# Editing an antibody Fv against UPF0102 protein KT71_10337

The target is UPF0102 protein KT71_10337 from Gammaproteobacteria: MVSGDDFEARSAALLKSYGLRILDTQYRCKAGEIDIIACDEHHLLFVEVRARRHRSHGGAAASVNRAKQCRIARCAAYFLNRHPQWCHLPCRFDVIAWEPGCAGQSFEARWIQAAFIT

Starting Fv, numbered sequentially along the heavy (HC) and light (LC) chains: VH: QVQLVQSGAEVKKPGASVKVSCKAFGYTFTYSYIHWVRQAPGQGLEWVGWIYPGSGETNYAQKFQGRVTMTRDTSISTAYMELSRLRSDDTAVYYCARLFPDEKLPAIWGQGTMVTVSS VL: DIQMTQSPSSVSASVGDRVTIACRASESRFYIVNWYQQRPGKAPQLLIYAASHLASGVPSRFSGSGSGTDFTLTINSLQPEDFATYYCQQKLFYPYTFGGGTKLEIK

Structure prediction before any mutation:
Amino acid sequence: MVSGDDFEARSAALLKSYGLRILDTQYRCKAGEIDIIACDEHHLLFVEVRARRHRSHGGAAASVNRAKQCRIARCAAYFLNRHPQWCHLPCRFDVIAWEPGCAGQSFEARWIQAAFIT
Amino acid sequence: QVQLVQSGAEVKKPGASVKVSCKAFGYTFTYSYIHWVRQAPGQGLEWVGWIYPGSGETNYAQKFQGRVTMTRDTSISTAYMELSRLRSDDTAVYYCARLFPDEKLPAIWGQGTMVTVSS
Amino acid sequence: DIQMTQSPSSVSASVGDRVTIACRASESRFYIVNWYQQRPGKAPQLLIYAASHLASGVPSRFSGSGSGTDFTLTINSLQPEDFATYYCQQKLFYPYTFGGGTKLEIK
């Protein structure tokens, strides 16, 4: 059922399939919200999950506006201040965008690594 | 017990290259980032970049792009920083470091390597 | 590059004093900030990481605070061994820039 799709859960599964460890989901703090926090031996990832009901001509990942980027970065700093064991990892801000495939039936993931710097 | 031991002081002429070594003891070398930081005489600290010894991946400050190369030899737990086309303003103490603690190990700095560039 | 501005550039204080050192980032963003102590002739050592967490073995008279662009290091009841230069550093954005340093001299 499309309206009941859990794109966050599907994104977490995708990240796990690439060997990442999920540290938290739906992380909320006074500064903002992060959909998925994950890591591997190289990076601490702060992931924004996005979904569109209709196929776009390439703008989905770039549509995280500056205000949202700032809130994600603020929340990431809050997370690290409370979980300092992860401070040794370089941070990266990724987007996983879900859009209907060319046939329009199933959603396809587009994982944009380092989607914004802030 | 955990320590980083660096190679000795170097004197170089302008235009030459220098390669500083940093040997890790007491921990698994391939699981931890090594950062390089320099300090000119009487000056502050300047981040040069990092290497991840497990993969060899690097990240350099833009100021050093094209002149710095960081490598490692995992068989002897040693990281290297090479700086080419040396100038007199590259005269500094060069440190290797684990800048951040993790769950198992503290932050730790090497003793520093003085590199002097003079004609 | 993000510039980290420390103030004051130097401070002279007496044993037992409370000293506060400030560090400000050049852009209105979020930062993860560490503090380092460097005694004369020695390599730097980590004092505080992630704004407020004391590194192993650091005395409790040291504390860190701050968020956003403004961060402070406080030394309560200054001791003679605290004579050193102190550096802040941000980590969230490359390059991981250090502040210019604050030299603490004890009267």

All structures and binding effects here are computed, and confirming them would take experiments.

## Round 1

Q: In the starting design, our first reference, HC Y52 rests against target E41 and H42, and LC L92 against target C91. What do HC Y52T and LC L92V do together?

A: Predicted binding is greatly reduced. The complex cannot be modelled reliably, so the new contacts are unknown. The shorter side chains may fail to reach their partners, but neither edit can be blamed individually.

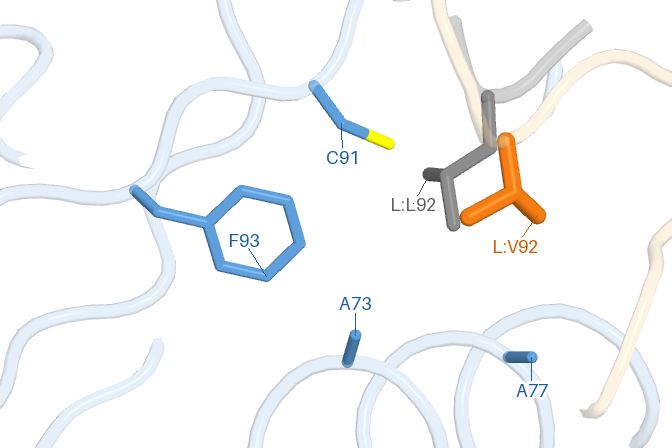
LC L92V near target A73, A77, C91 and F93, with the old side chain gray, the new one orange and target residues blue. Throughout, dashed lines are the polar contacts of just the one model drawn; the text goes by what most predictions agree on, which may be fewer bonds.

## Round 2

Q: HC S55, in CDR-H2, only grazes target H42. How does HC S55L compare with the reference?

A: Predicted binding is essentially unchanged, so serine stays. Leucine does lie against H42, but this contact probably buries too little surface to matter.

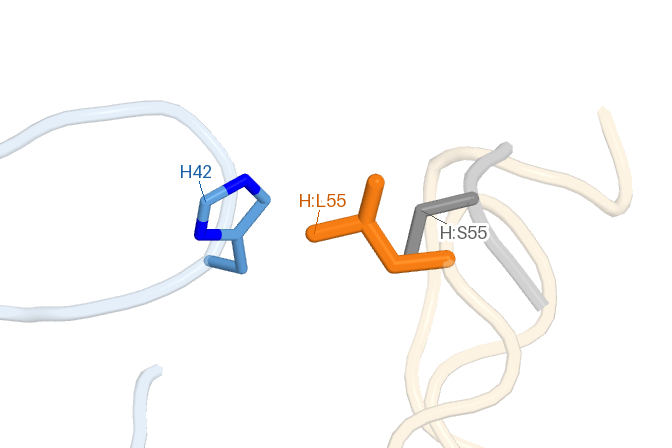
HC S55L beside target H42.

## Round 3

Q: LC L92, in CDR-L3, contacts target C91. What follows from LC L92D?

A: Predicted affinity falls steeply, and the edit is dropped. No dependable binding geometry emerges. A likely cause is the cost of stripping water from a charged carboxylate at a spot that suits a nonpolar side chain.

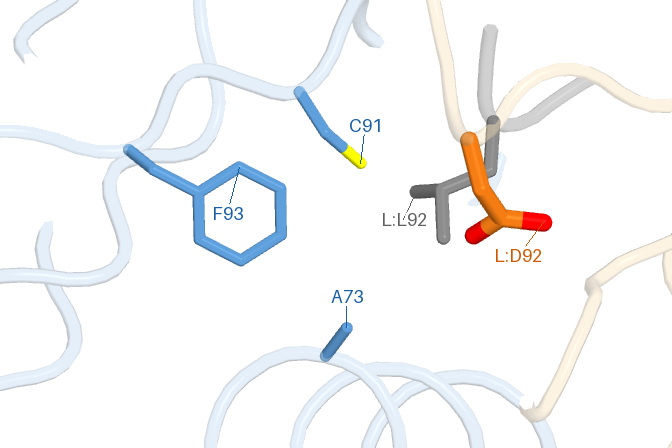
LC L92D with target A73, C91 and F93.

## Round 4

Q: LC R29, in CDR-L1, hydrogen-bonds to the backbone of target T118 and sits near the positive charge of target R66. What is the effect of LC R29L?

A: The edit is computed to be strongly unfavorable, and the reference stands. The variant has no trustworthy placement on the target. Removing charge repulsion seems insufficient: leucine also gives up arginine's hydrogen bonding and may offer too little packing in exchange.

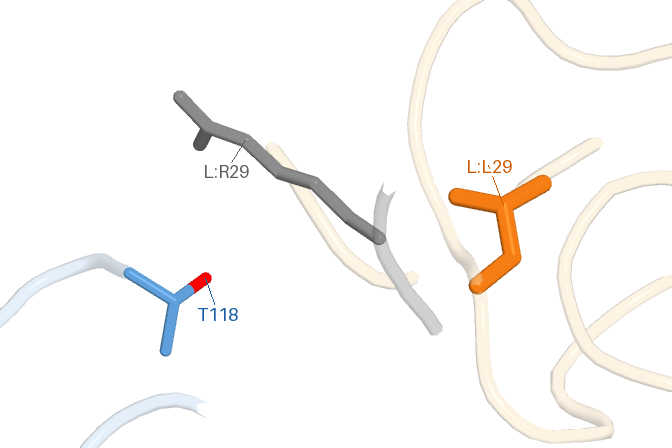
LC R29L near target T118, with the variant overlaid on the reference pose.

## Round 5

Q: HC S55 lies just within reach of target H42. What does HC S55M do?

A: It leaves predicted binding about unchanged and is not kept. Methionine settles against H42 as leucine does, suggesting that extra hydrophobic bulk here, branched or not, adds little.

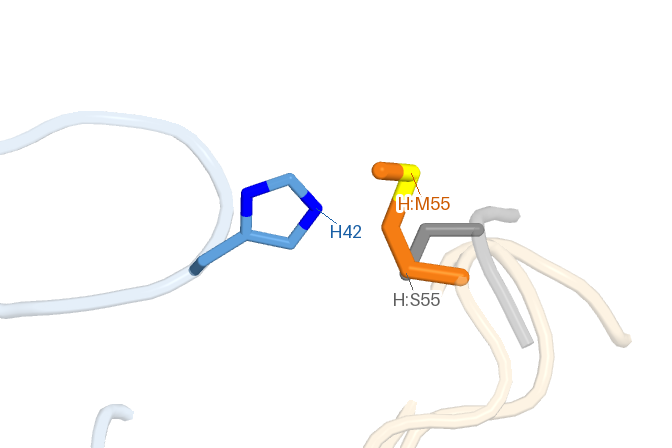
HC S55M next to target H42.

## Round 6

Q: LC H53, in CDR-L2, touches target N81 and P84 and hydrogen-bonds to the N81 backbone. How does LC H53Y fare?

A: Predicted binding is practically unchanged, and histidine remains. Tyrosine loses the packing against N81 but preserves the hydrogen bond and the P84 contact. Either polar ring can apparently do this job.

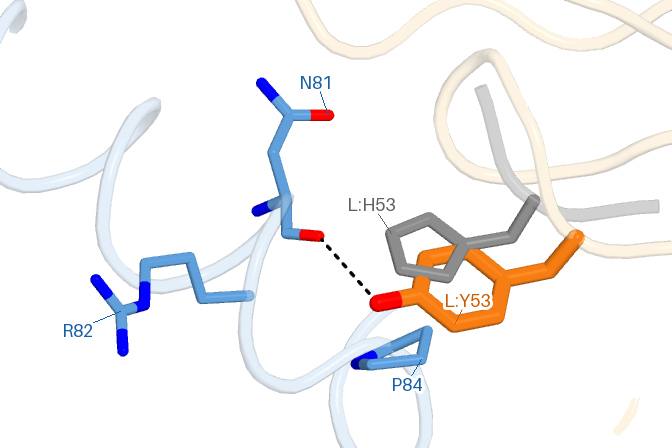
LC H53Y with target N81, R82 and P84.

## Round 7

Q: LC H53 engages target N81 and P84, while LC F93, in CDR-L3, leans on target T118. What happens with LC H53A plus LC F93P?

A: Predicted affinity falls sharply, and neither edit is retained. The modelled complex is too uncertain to reveal contacts. Alanine lacks histidine's hydrogen-bonding ring, and proline removes an aromatic surface while restricting the backbone, so either or both could be responsible.

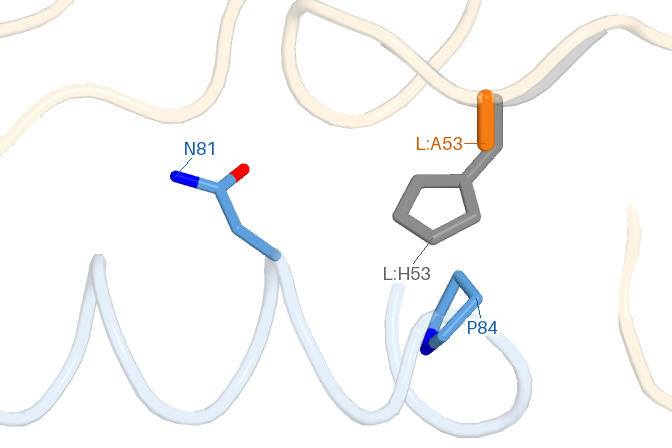
LC H53A near target N81 and P84, with the variant superimposed on the reference pose.

## Round 8

Q: HC Y52, in CDR-H2, lies against target loop residues E41 and H42. What is the result of HC Y52H?

A: Predicted binding is improved, and this variant becomes the reference. Histidine keeps the H42 contact and loses the one with E41. The smaller ring may fit this loop more comfortably, though the contacts alone do not explain the gain.

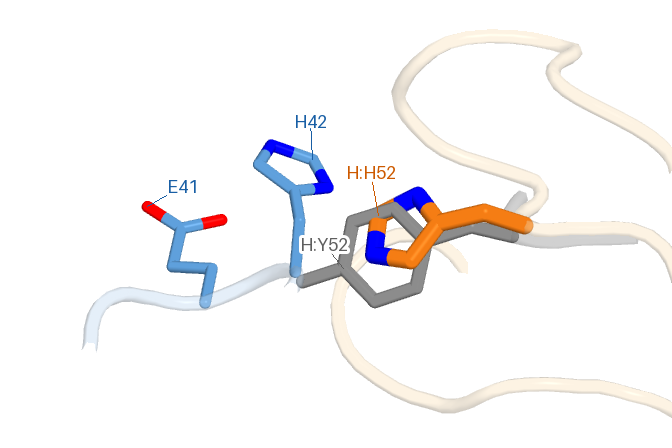
HC Y52H beside target E41 and H42.

## Round 9

Q: LC R29 bonds to the target T118 backbone close to target R66, and LC A51, in CDR-L2, brushes target N81. How do LC R29F and LC A51N perform together?

A: Predicted affinity rises greatly, and both edits join HC Y52H in the reference. LC F29 nestles against target I117 and the helix residues Q69, C70 and A73, while LC N51 still hardly reaches N81. Elsewhere, LC Y49 gains contact with target C87, LC L92 meets target F93, and the LC A50 backbone hydrogen-bonds to N81.

Phenylalanine plausibly removes the repulsion while covering a patch that the smaller leucine cannot. LC A51N is never tested alone, however, so the credit belongs to the pair.

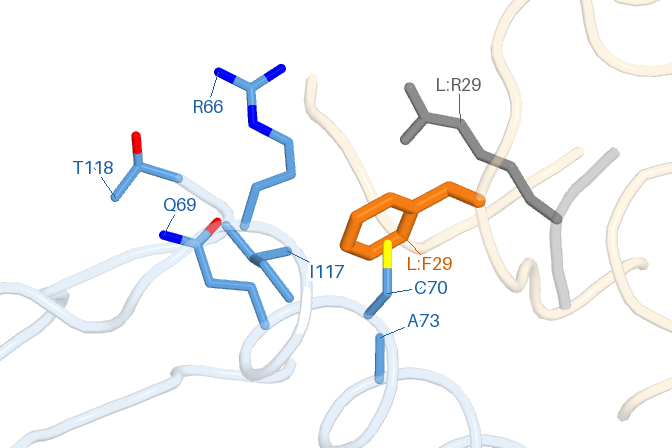
LC R29F among target R66, Q69, C70, A73, I117 and T118.

## Round 10

Q: In CDR-L3, LC K91 hydrogen-bonds to the backbone of target C87 and L89, and LC L92 now touches target F93 and I117. What comes of LC K91P with LC L92V?

A: The pair is computed to be highly unfavorable and is discarded. Neither new residue holds a lasting contact with the target. Proline has no amino group to donate lysine's hydrogen bonds, and valine is probably too short for the nonpolar patch, but their effects cannot be separated.

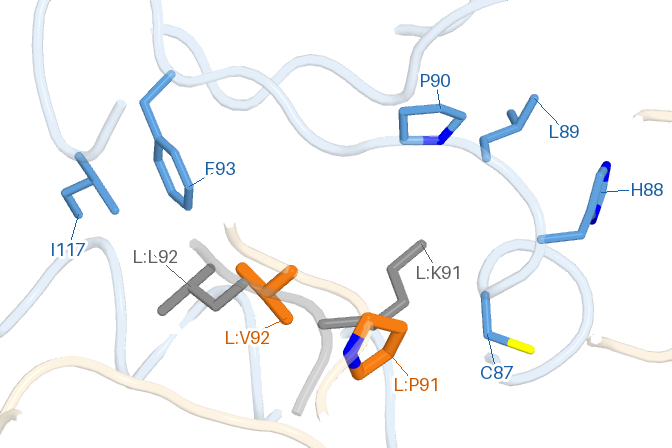
LC K91P and LC L92V with target C87, H88, L89, P90, F93 and I117.

## Round 11

Q: Framework residue LC Y49 contacts target P84 and C87, and LC A50, in CDR-L2, bonds through its backbone to target N81. Where do LC Y49I and LC A50T leave the design?

A: Predicted binding is roughly unchanged, so the reference holds. Isoleucine keeps C87 but loses P84. Threonine retains the backbone bond and adds packing against target L80 and N81, and HC P101 now reaches C87. These gains and losses may cancel.

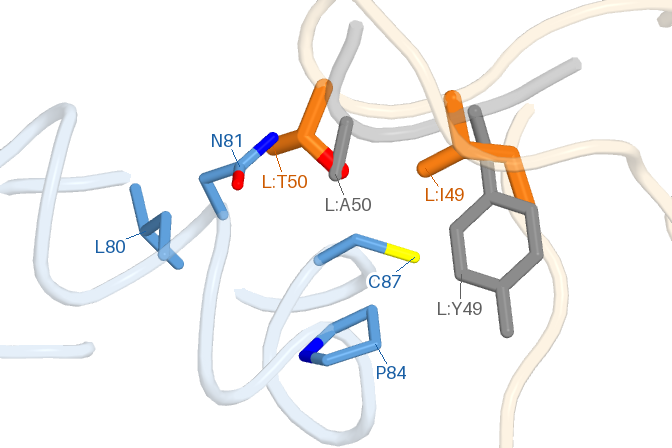
LC Y49I and LC A50T near target L80, N81, P84 and C87.

## Round 12

Q: HC F100, in CDR-H3, sits against target C87 and H88, and LC Y49 against target P84 and C87. What do HC F100H and LC Y49W produce?

A: Predicted binding is much reduced, and both edits are set aside. The new rings keep the same partners, but HC E103 loses target Q85, and LC A50 and LC S52 lose their hydrogen bonds to target N81. Tryptophan's bulk, histidine's polarity or both may shift the neighboring loops.

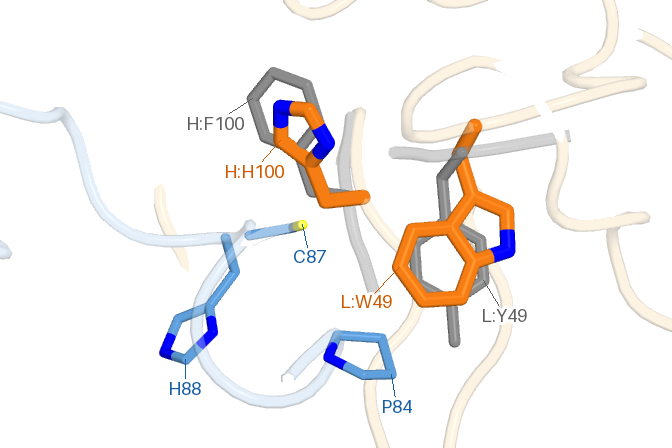
HC F100H and LC Y49W with target P84, C87 and H88.

## Round 13

Q: LC H53 hydrogen-bonds to the target N81 backbone and rests on target P84. How does the design respond to LC H53R?

A: Predicted affinity falls by a wide margin, so histidine stays. Arginine touches P84 but lacks the hydrogen bond. LC A50 also loses its bond to N81, and HC F100 its contact with target C87. Since tyrosine is tolerated in round 6, this site probably suits a rigid polar ring better than a long, charged chain.

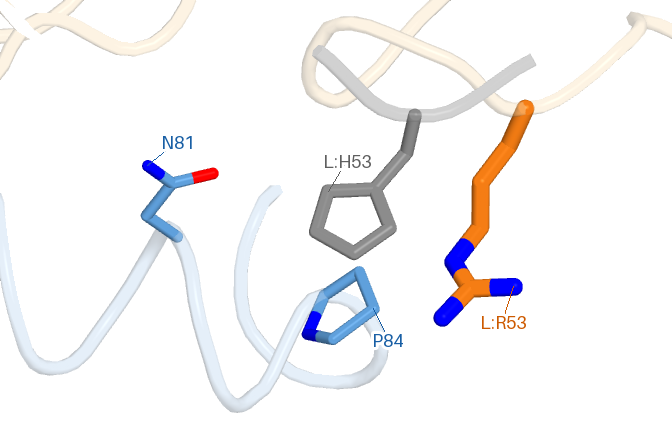
LC H53R beside target N81 and P84.

## Round 14

Q: HC Y33, in CDR-H1, contacts target H42 and P90 and hydrogen-bonds to the H42 backbone. LC K91 bonds to the backbone of target C87 and L89. What is the outcome of HC Y33A with LC K91S?

A: The combination is computed to be very unfavorable and is not adopted. Neither small side chain engages the target consistently. LC I32 gains contact with target N81, and LC F93 with target A73, apparently without making up for the lost bonds and packing. Each edit's share is unknown.

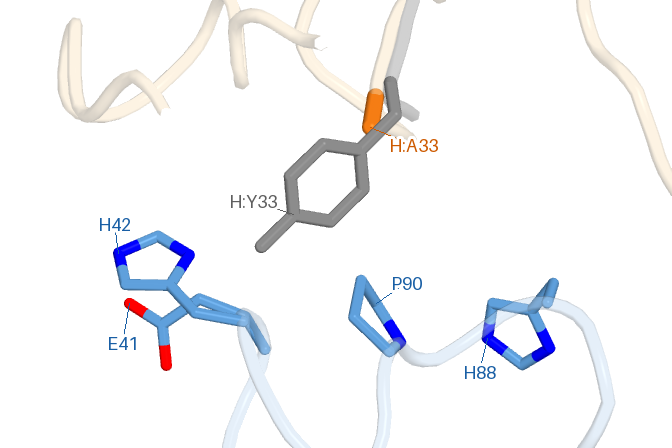
HC Y33A with target E41, H42, H88 and P90.

## What this target wants from a binder

The best design carries HC Y52H, LC R29F and LC A51N. Its predicted binding is greatly improved over the start, and its interface is modelled with moderate confidence.

Final sequence: VH: QVQLVQSGAEVKKPGASVKVSCKAFGYTFTYSYIHWVRQAPGQGLEWVGWIHPGSGETNYAQKFQGRVTMTRDTSISTAYMELSRLRSDDTAVYYCARLFPDEKLPAIWGQGTMVTVSS VL: DIQMTQSPSSVSASVGDRVTIACRASESFFYIVNWYQQRPGKAPQLLIYANSHLASGVPSRFSGSGSGTDFTLTINSLQPEDFATYYCQQKLFYPYTFGGGTKLEIK

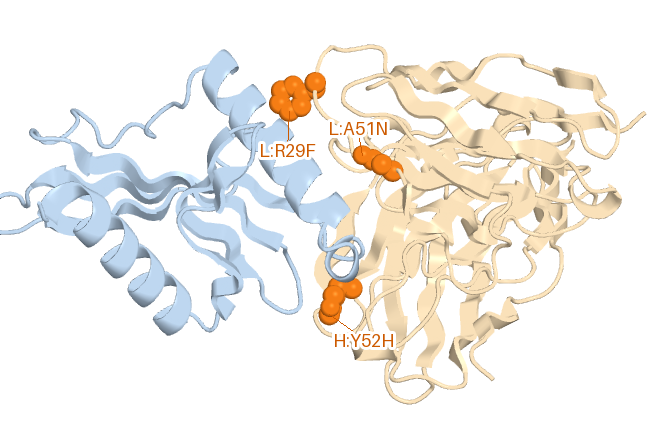
The final complex, with the target pale blue, the binder pale orange and side chains that differ from the start as orange spheres.

On the light chain, the predictions favor an aromatic ring at LC 29 against target Q69, C70, A73 and I117, tested only alongside LC N51. They also favor leucine at LC 92, beside target F93 and I117, and a hydrogen-bonding ring at LC 53, facing target N81 and P84. On the heavy chain, they prefer histidine at HC 52, next to target H42.

Paired edits suggest keeping HC Y33 and LC K91, whose side chains reach the target's loop backbones, and the nonpolar ring of HC F100. Added hydrophobic bulk at HC 55 brings no clear predicted gain.

The predictions argue against aspartate at LC 92, arginine at LC 53 and leucine at LC 29. They also disfavor the tested combinations that put proline in CDR-L3, shorten side chains at HC 33, HC 52 or LC 91, or disturb the hydrogen bonds around target N81.